The surface this nanobody covers is mostly helical, with loops at its edge, and it mixes a greasy, aromatic center with polar and acidic surroundings. It belongs to a winged helix-turn-helix domain-containing protein from Bacteroidales, a fold often found in DNA-binding proteins. Every structure and binding outcome here is computed by a model; none has been measured in a laboratory.

Target: MVRLSINDKAYRIWQLLIDEKCMSVQGIAAHTYYEKEHVLLSLGWLIRENLVVLHDDDGVLLAELVTPISEKYY
Starting nanobody: QVQLQESGGGLVQAGGSLRLSCAASGNTISTWLVGWYRQAPGKEREFVAGISNEGTLYADSVKGRFTISRDNAKNTVYLQMNSLKPEDTAVYYCAAEDLRERYQYWGQGTQVTVSS

Co-folded model of the target and the binder:
Amino acid sequence: MVRLSINDKAYRIWQLLIDEKCMSVQGIAAHTYYEKEHVLLSLGWLIRENLVVLHDDDGVLLAELVTPISEKYY
Amino acid sequence: QVQLQESGGGLVQAGGSLRLSCAASGNTISTWLVGWYRQAPGKEREFVAGISNEGTLYADSVKGRFTISRDNAKNTVYLQMNSLKPEDTAVYYCAAEDLRERYQYWGQGTQVTVSS
């Protein structure tokens, strides 16, 4: 199995969220087969880049893609 | 069907700059996720930079030195590489993905060699 850096995993998760828009942390792990810890580290990176926000929905952590308003007017 | 052609690679001394281009044909990639990867001999391919309508993302090793951009009129994505180091020596590939089809198209790569 090819070992990926956290940077590589973050890019893959960003790809997934661009398509899915919003997913639970557990759902991301199930889709990518990444360890939950690596999913969380990757999401932390994406949050710092203003690409993702986390929500707590009744105890479930959801990651949601940030879509800047300016992209609506391309 | 999309075809990607990288260009702009070459030999450069450490501290120098290069600009790579990834020109697409066969379909527009203006709304696609487009990324650059690199692979050095004997190493695994690694993510370098990516661009989408939502923004840009950079690997830690290149942030602050490399800039990804695109020109939708030319259907081309660029990677401006500044302050190059010998560690940046690799074949650089662009990859573009229409996320709705979940299919990734790859270029054939362009060699970047940074001498000390």
């Amino acid at each position: 199995m090819v070992r990926l850096s956290i940077n590589d995993k973050a890019y893959r998760i960003w790809q997934l969220l661009i398509d899915e828009k919003c997913m639970s942390v557990q759902g991301i792990a199930a889709h990518t087969y990444y360890e939950k810890e690596h999913v969380l580290l990757s999401l932390g990176w994406l949050i710092r880049e203003n690409l993702v926000v986390l929500h707590d929905d009744d105890g479930v952590l959801l990651a949601e893609l940030v879509t800047p308003i300016s992209e609506k007017y391309y | 069907q999309v075809q990607l052609q990288e260009s702009g690679g070459g030999l450069v001394q450490a501290g120098g700059s290069l600009r790579l281009s990834c020109a697409a044909s066969g379909n527009t990639i203006s709304t696609w996720l487009v990324g650059w990867y690199r692979q050095a001999p004997g190493k695994e391919r690694e993510f370098v930079a990516g661009i989408s309508n939502e923004g840009t993302l950079y690997a830690d090793s290149v942030k602050g030195r490399f800039t990804i951009s695109r020109d939708n009129a030319k259907n081309t994505v660029y990677l401006q590489m500044n302050s190059l180091k010998p560690e940046d020596t690799a074949v650089y590939y662009c990859a573009a993905e229409d996320l709705r089809e979940r299919y990734q198209y790859w270029g054939q790569g362009t060699q970047v060699t940074v001498s000390s």

Numbering runs sequentially along each chain. In the starting model, the binder's Leu33 and Leu57 fill the greasy center around the target's Tyr11 and Trp14. Around them, binder Phe47 packs on Asn7, Asp8 and Tyr11, and binder Lys63 forms a salt bridge with Glu49. Each variant below is built on the current lead, which changes only when a variant is predicted to beat it.

Q: L33I + N53K + L57R alters three binder positions. Leu33 packs on the target's Tyr11, Trp14, Gln15 and Ile18; Leu57 covers Tyr11, Trp14, Trp45, Leu46, Glu49 and Leu51; Asn53 has no steady contact. Is this predicted to be good or bad for binding?
A: Bad, by a large margin. The model finds no reliable placement for the variant, so there are no new contacts to read. A charged Arg57 probably suits this greasy area poorly, but the three replacements are not separated. The start remains the lead.

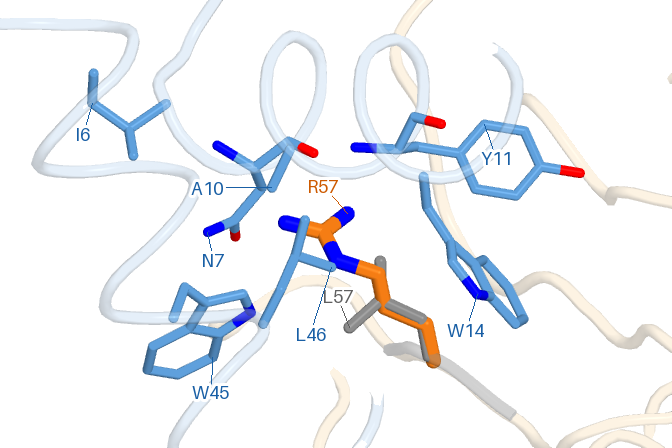
L57R, with the old side chain gray, the new one orange and target residues, including Tyr11, Trp14 and Trp45, blue; the variant is laid onto the earlier pose. Dashes in these pictures mark polar contacts in a single prediction; some don't hold up in repeat predictions, and the text doesn't count them.

Q: T31G + G55R + D98G touches little at first: binder Gly55 only grazes the target's Trp14 and Leu51, while Thr31 and Asp98 have no steady contact. Which better describes the predicted variant: a stronger binder than the current lead, or a weaker one?
A: A stronger binder, plainly so. Arg55 now packs on Trp14 and Leu51, though binder Glu54 loses Leu65 and binder Glu97 sits near the like-charged Asp19. The longer side chain at 55 may help, but the gain belongs to the set. All three replacements are carried forward.

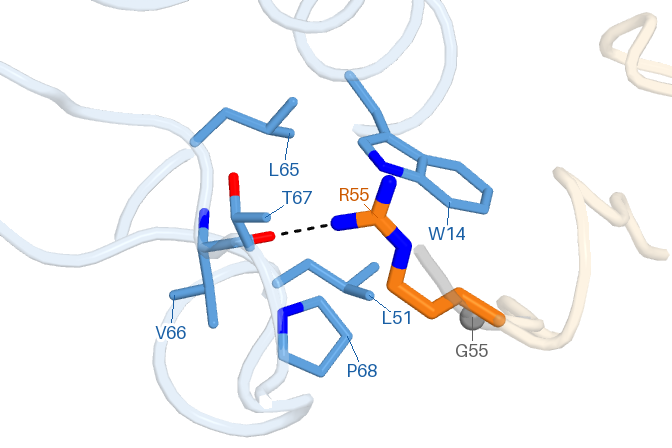
G55R beside the target's Trp14, Leu51 and Pro68.

Q: L33M + R55N + E97D revisits Leu33, on the target's Tyr11, Trp14, Gln15 and Ile18, and Arg55, on Trp14 and Leu51. Binder Glu97 hydrogen-bonds to Gln15 but lies near acidic Asp19. Does the variant leave predicted binding unchanged?
A: No, binding goes down, and steeply. No dependable complex emerges, so the contacts cannot say why. Asn55 is shorter than Arg55 and may reach less far, but any of the three could be responsible. The lead stands.

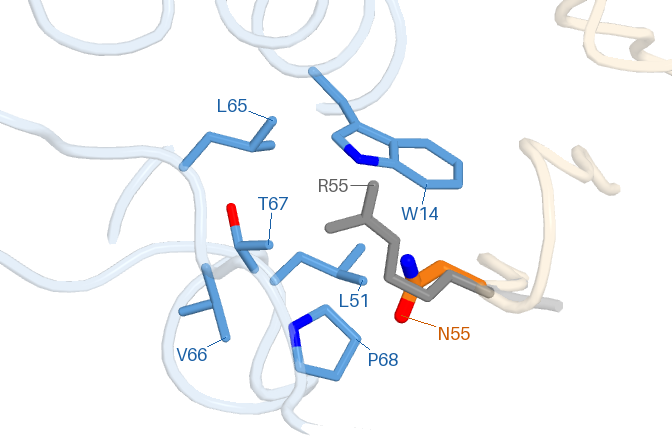
R55N laid onto the earlier pose, near the target's Trp14, Leu51 and Pro68.

Q: V34I + R55W + R102G changes Val34, which only brushes the target's Tyr11; Arg55, which rests on Trp14 and Leu51; and Arg102, which hydrogen-bonds to the target's His31. Does it strengthen or weaken the predicted complex?
A: It weakens it greatly. The modelled pose is too uncertain to interpret. Gly102 has no side chain with which to replace the arginine's hydrogen bond, a likely cost, though not one that can be isolated here. The lead is kept.

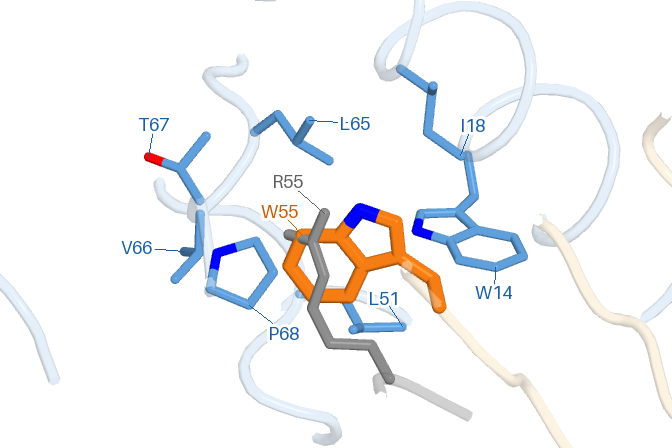
R55W near the target's Trp14, Ile18 and Leu51.

Q: S52L + R55Y + L57I + Q104E changes four binder residues. Ser52 packs on the target's Trp14, Arg55 on Trp14 and Leu51, and Leu57 on Tyr11, Trp14, Trp45, Glu49 and Leu51; Gln104 just meets Gln15. Would it be possible for you to tell me how predicted binding shifts, if at all?
A: It shifts sharply downward. The prediction settles on no trustworthy arrangement. Ile57 is still greasy but differently shaped, which may disturb a close fit; the other three replacements are equally open to blame. The lead does not change.

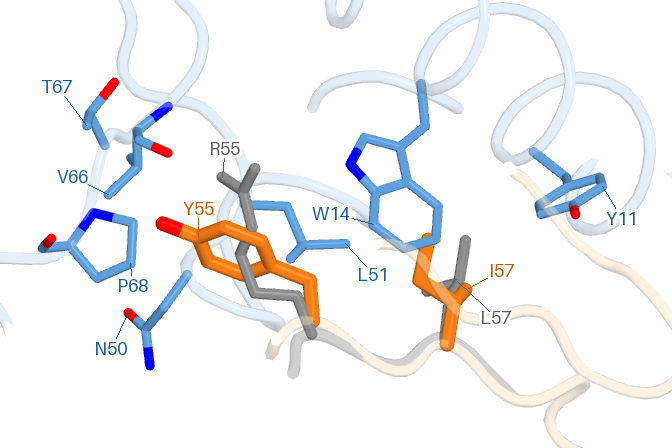
L57I and R55Y laid onto the earlier pose, near the target's Tyr11, Trp14 and Leu51.

Q: A59D is a single replacement. The binder's small Ala59 packs on the target's Asn7. Is the change predicted to be good or bad for binding?
A: Bad, and severely so. Asp59 does hydrogen-bond to Asn7, but the neighboring binder Asp60 loses its own backbone hydrogen bond to that residue. One bond seems merely to displace another, while a bulkier, charged group enters a tight spot. The lead keeps Ala59.

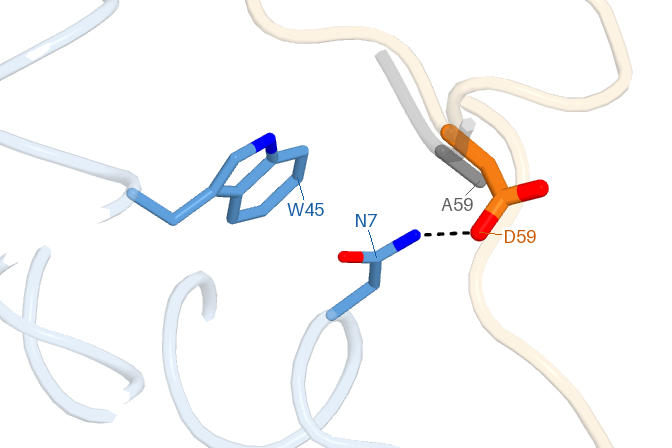
A59D beside the target's Asn7 and Trp45.

Q: S52E, also alone, starts from a small binder serine packed on the target's Trp14. Which better describes the predicted variant: a stronger binder than the current lead, or a weaker one?
A: A weaker one, though the drop is not among the steepest. Glu52 touches both Trp14 and Ile18, so contact actually grows. The likely trouble is a negative charge set against greasy residues. Ser52 stays.

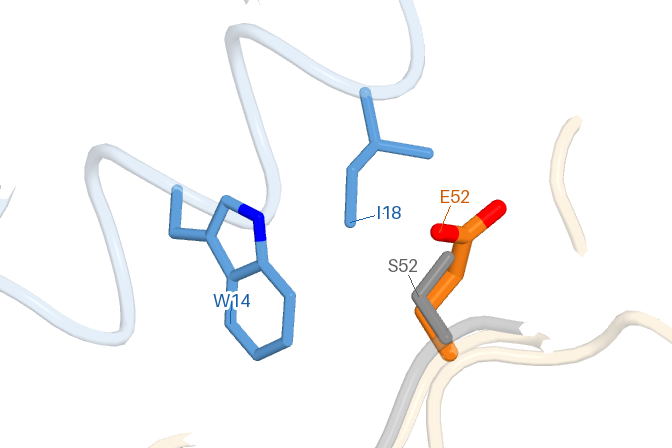
S52E beside the target's Trp14 and Ile18.

Q: N53D + R55G + E97T + Y103P combines two binder residues without steady contacts, Asn53 and Tyr103, with Arg55, which packs on the target's Trp14 and Leu51, and Glu97, which hydrogen-bonds to Gln15 near Asp19. Does it leave predicted binding unchanged?
A: No, binding goes down, by a plain margin. Gly55 and Thr97 keep only faint contacts, Asp53 grazes Pro68, and Pro103 touches nothing. Glu54 regains Leu65 and Leu57 adds Ala10, evidently too little. Lost side-chain reach at 55 and 97 is a plausible cause, but the four are not separated. The lead holds.

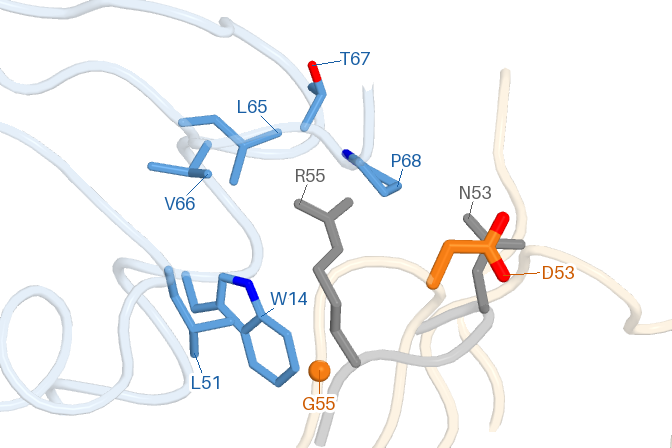
R55G and N53D near the target's Trp14, Leu51 and Pro68.

Q: L33P + R55Y + L57I replaces Leu33, on the target's Tyr11, Trp14, Gln15 and Ile18; Arg55, on Trp14 and Leu51; and Leu57, on Tyr11, Trp14, Trp45, Glu49 and Leu51. Does it strengthen or weaken the predicted complex?
A: It weakens it, by a wide margin. No believable interface is returned. Proline is smaller than leucine and could leave the center underfilled, but the share of each replacement is unknown. The lead is unchanged.

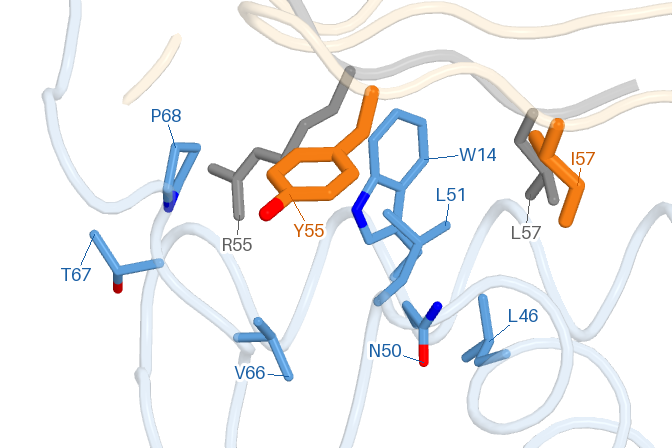
L57I and R55Y near the target's Trp14, Leu46 and Leu51.

Q: S52G + E54Y + A59W acts on Ser52, packed on the target's Trp14; Glu54, just grazing Pro68; and Ala59, packed on Asn7. Would it be possible for you to tell me how predicted binding shifts, if at all?
A: It shifts far downward. The model cannot place this variant with any assurance. Tryptophan is much larger than alanine and may crowd position 59, although the other two replacements could contribute. The lead remains.

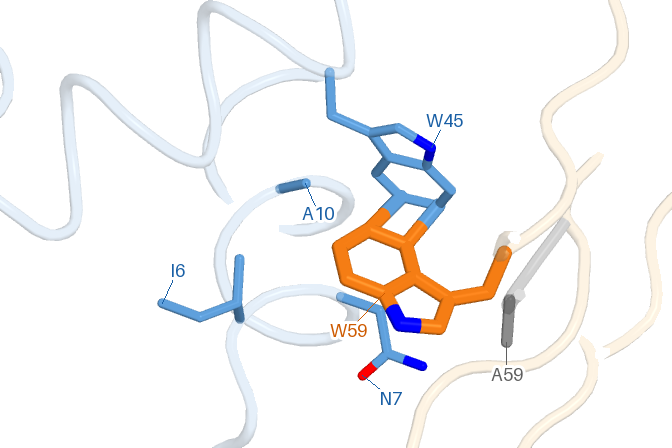
A59W near the target's Asn7, Ala10 and Trp45.

Q: E54G + R55Q + L99H + Q104S alters Arg55, packed on the target's Trp14 and Leu51, and three binder residues with little to lose: Glu54 grazes Pro68, Gln104 grazes Gln15, and Leu99 has no steady contact. Is this predicted to be good or bad for binding?
A: Good, by a plain margin. Gln55 keeps Trp14 and Leu51, adds Pro68, and its side chain hydrogen-bonds to the backbone of Val66. Binder Glu44 gains Val2, and Glu97 moves away from Asp19. An uncharged polar group at 55 appears to fit, but credit is shared. All four replacements join the lead.

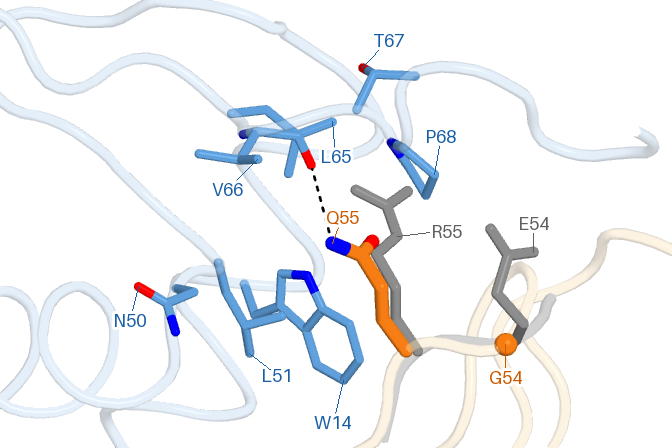
R55Q and E54G near the target's Trp14, Leu51, Val66 and Pro68.

Q: Y103P comes by itself, at a binder position with no steady target contact. Which better describes the predicted variant: a stronger binder than the current lead, or a weaker one?
A: A stronger binder, plainly. Pro103 still touches nothing, but binder Glu97 trades its hydrogen bond to Gln15 for one to Tyr11, on which it also packs, and Leu57 gains Leu46. The effect must be indirect; proline's rigidity may favor a useful loop shape. Pro103 is carried forward.

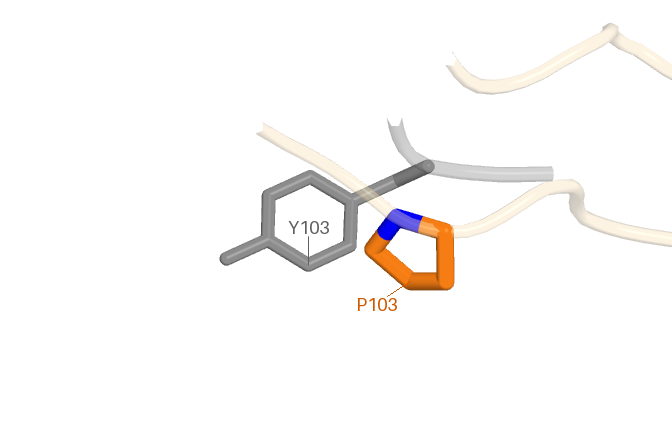
Y103P, with no target residue close enough to be drawn.

Q: L33A + Q55Y + G98D + R100S removes several anchors. Leu33 packs on the target's Tyr11, Trp14, Gln15 and Ile18; Gln55 holds Trp14, Leu51, Pro68 and Val66's backbone; Gly98 makes a backbone hydrogen bond to Gln15; Arg100 forms salt bridges with Asp19 and Glu20. Does this leave predicted binding unchanged?
A: No, binding goes down, very markedly. The resulting pose is not credible enough to describe. Ser100 cannot replace arginine's positive charge near two acids, one likely loss among four possible ones. The lead stays put.

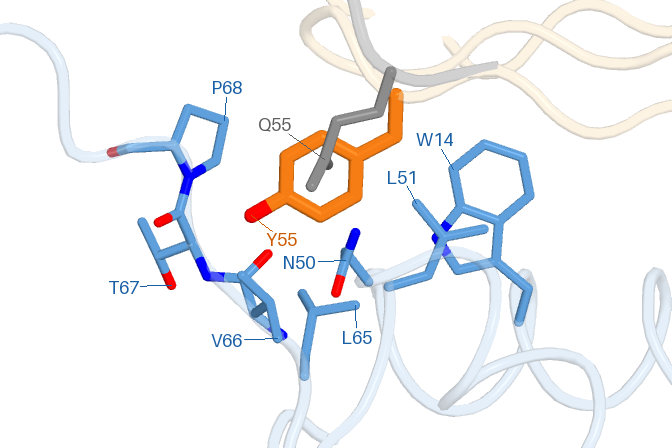
Q55Y laid onto the earlier pose, near the target's Trp14, Leu51 and Val66.

Q: L33R changes only Leu33, which packs on the target's Tyr11, Trp14, Gln15 and Ile18. Does it strengthen or weaken the predicted complex?
A: It weakens it dramatically. Arg33 gains a salt bridge with Asp19 and a hydrogen bond to Gln15's backbone, but no longer packs on Tyr11, Trp14 or Ile18. Contacts from binder Gly35, Glu44 and Gln55 also disappear. The new charge pairing apparently does not repay the lost greasy packing. Leu33 is retained.

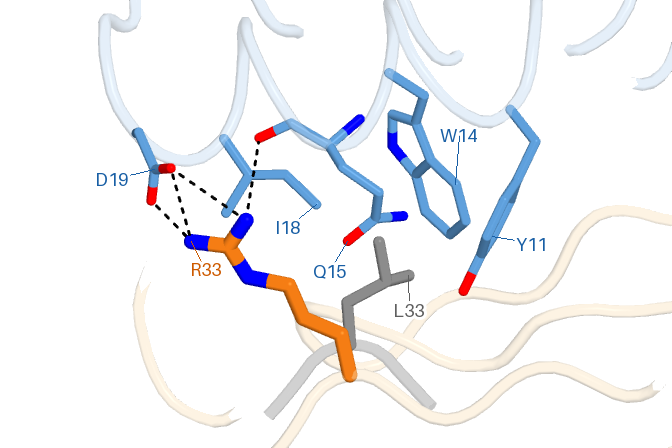
L33R near the target's Tyr11, Trp14, Gln15 and Asp19.

Q: L33I + L57I + E97A changes both central leucines, which between them cover the target's Tyr11, Trp14, Trp45 and Leu51, plus Glu97, which hydrogen-bonds to Tyr11 and forms a salt bridge with Arg12. Would it be possible for you to tell me how predicted binding shifts, if at all?
A: It shifts heavily downward. No firm pose supports a contact-by-contact account. Ala97 cannot keep glutamate's charge pairing, a probable cost, but the isoleucines may matter as much. The lead is not replaced.

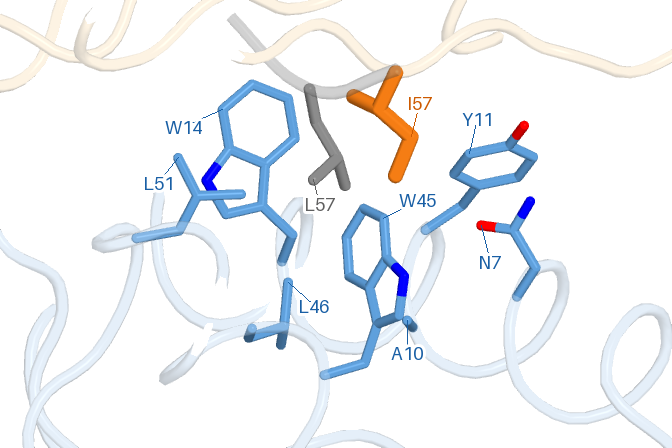
L57I near the target's Tyr11, Trp14, Trp45 and Leu51.

Q: G50Y replaces a binder glycine that barely meets the target's Tyr11 and Trp14. Is it predicted to be good or bad for binding?
A: Bad, by a large margin. The model offers no secure pose. A bulky aromatic ring probably has no room where glycine sat, though no contacts confirm this. Gly50 is kept.

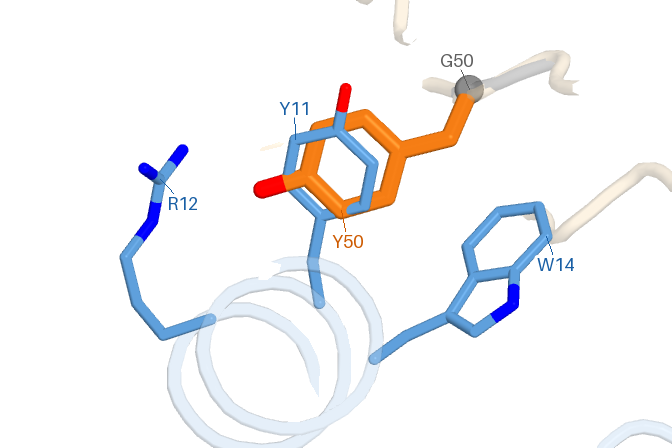
G50Y laid onto the earlier pose, near the target's Tyr11, Arg12 and Trp14.

The best design overall is therefore the lead set by Y103P, which also carries T31G, G55Q, D98G, E54G, L99H and Q104S. It is predicted to bind far better than the start.

Final nanobody: QVQLQESGGGLVQAGGSLRLSCAASGNTISGWLVGWYRQAPGKEREFVAGISNGQTLYADSVKGRFTISRDNAKNTVYLQMNSLKPEDTAVYYCAAEGHRERPSYWGQGTQVTVSS

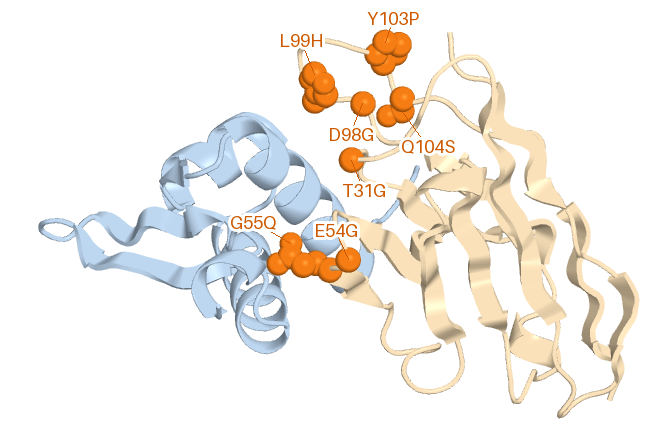
The whole final complex, with the target pale blue, the binder pale orange and the side chains that differ from the start as orange spheres.

What does this target want from a binder? The predictions favor leucine at 33 and 57, filling the greasy center around Tyr11 and Trp14. Arginine alone fails at 33; the other substitutes at both positions fail only in combinations, so their individual costs are uncertain. Small residues are favored at 50, 52 and 59, where G50Y, S52E and A59D each lose alone. At 55, a side chain that reaches Trp14 and Leu51 seems useful, with glutamine the best supported, though never tested alone. Around the edge, Glu97 near Arg12 and Arg100 near Asp19 and Glu20 suggest matching opposite charges, again without isolated tests. Proline at 103 helps the later lead without touching the target. The predictions advise against putting charge into the greasy center, bulk into tight spots, or trading central packing for a new salt bridge.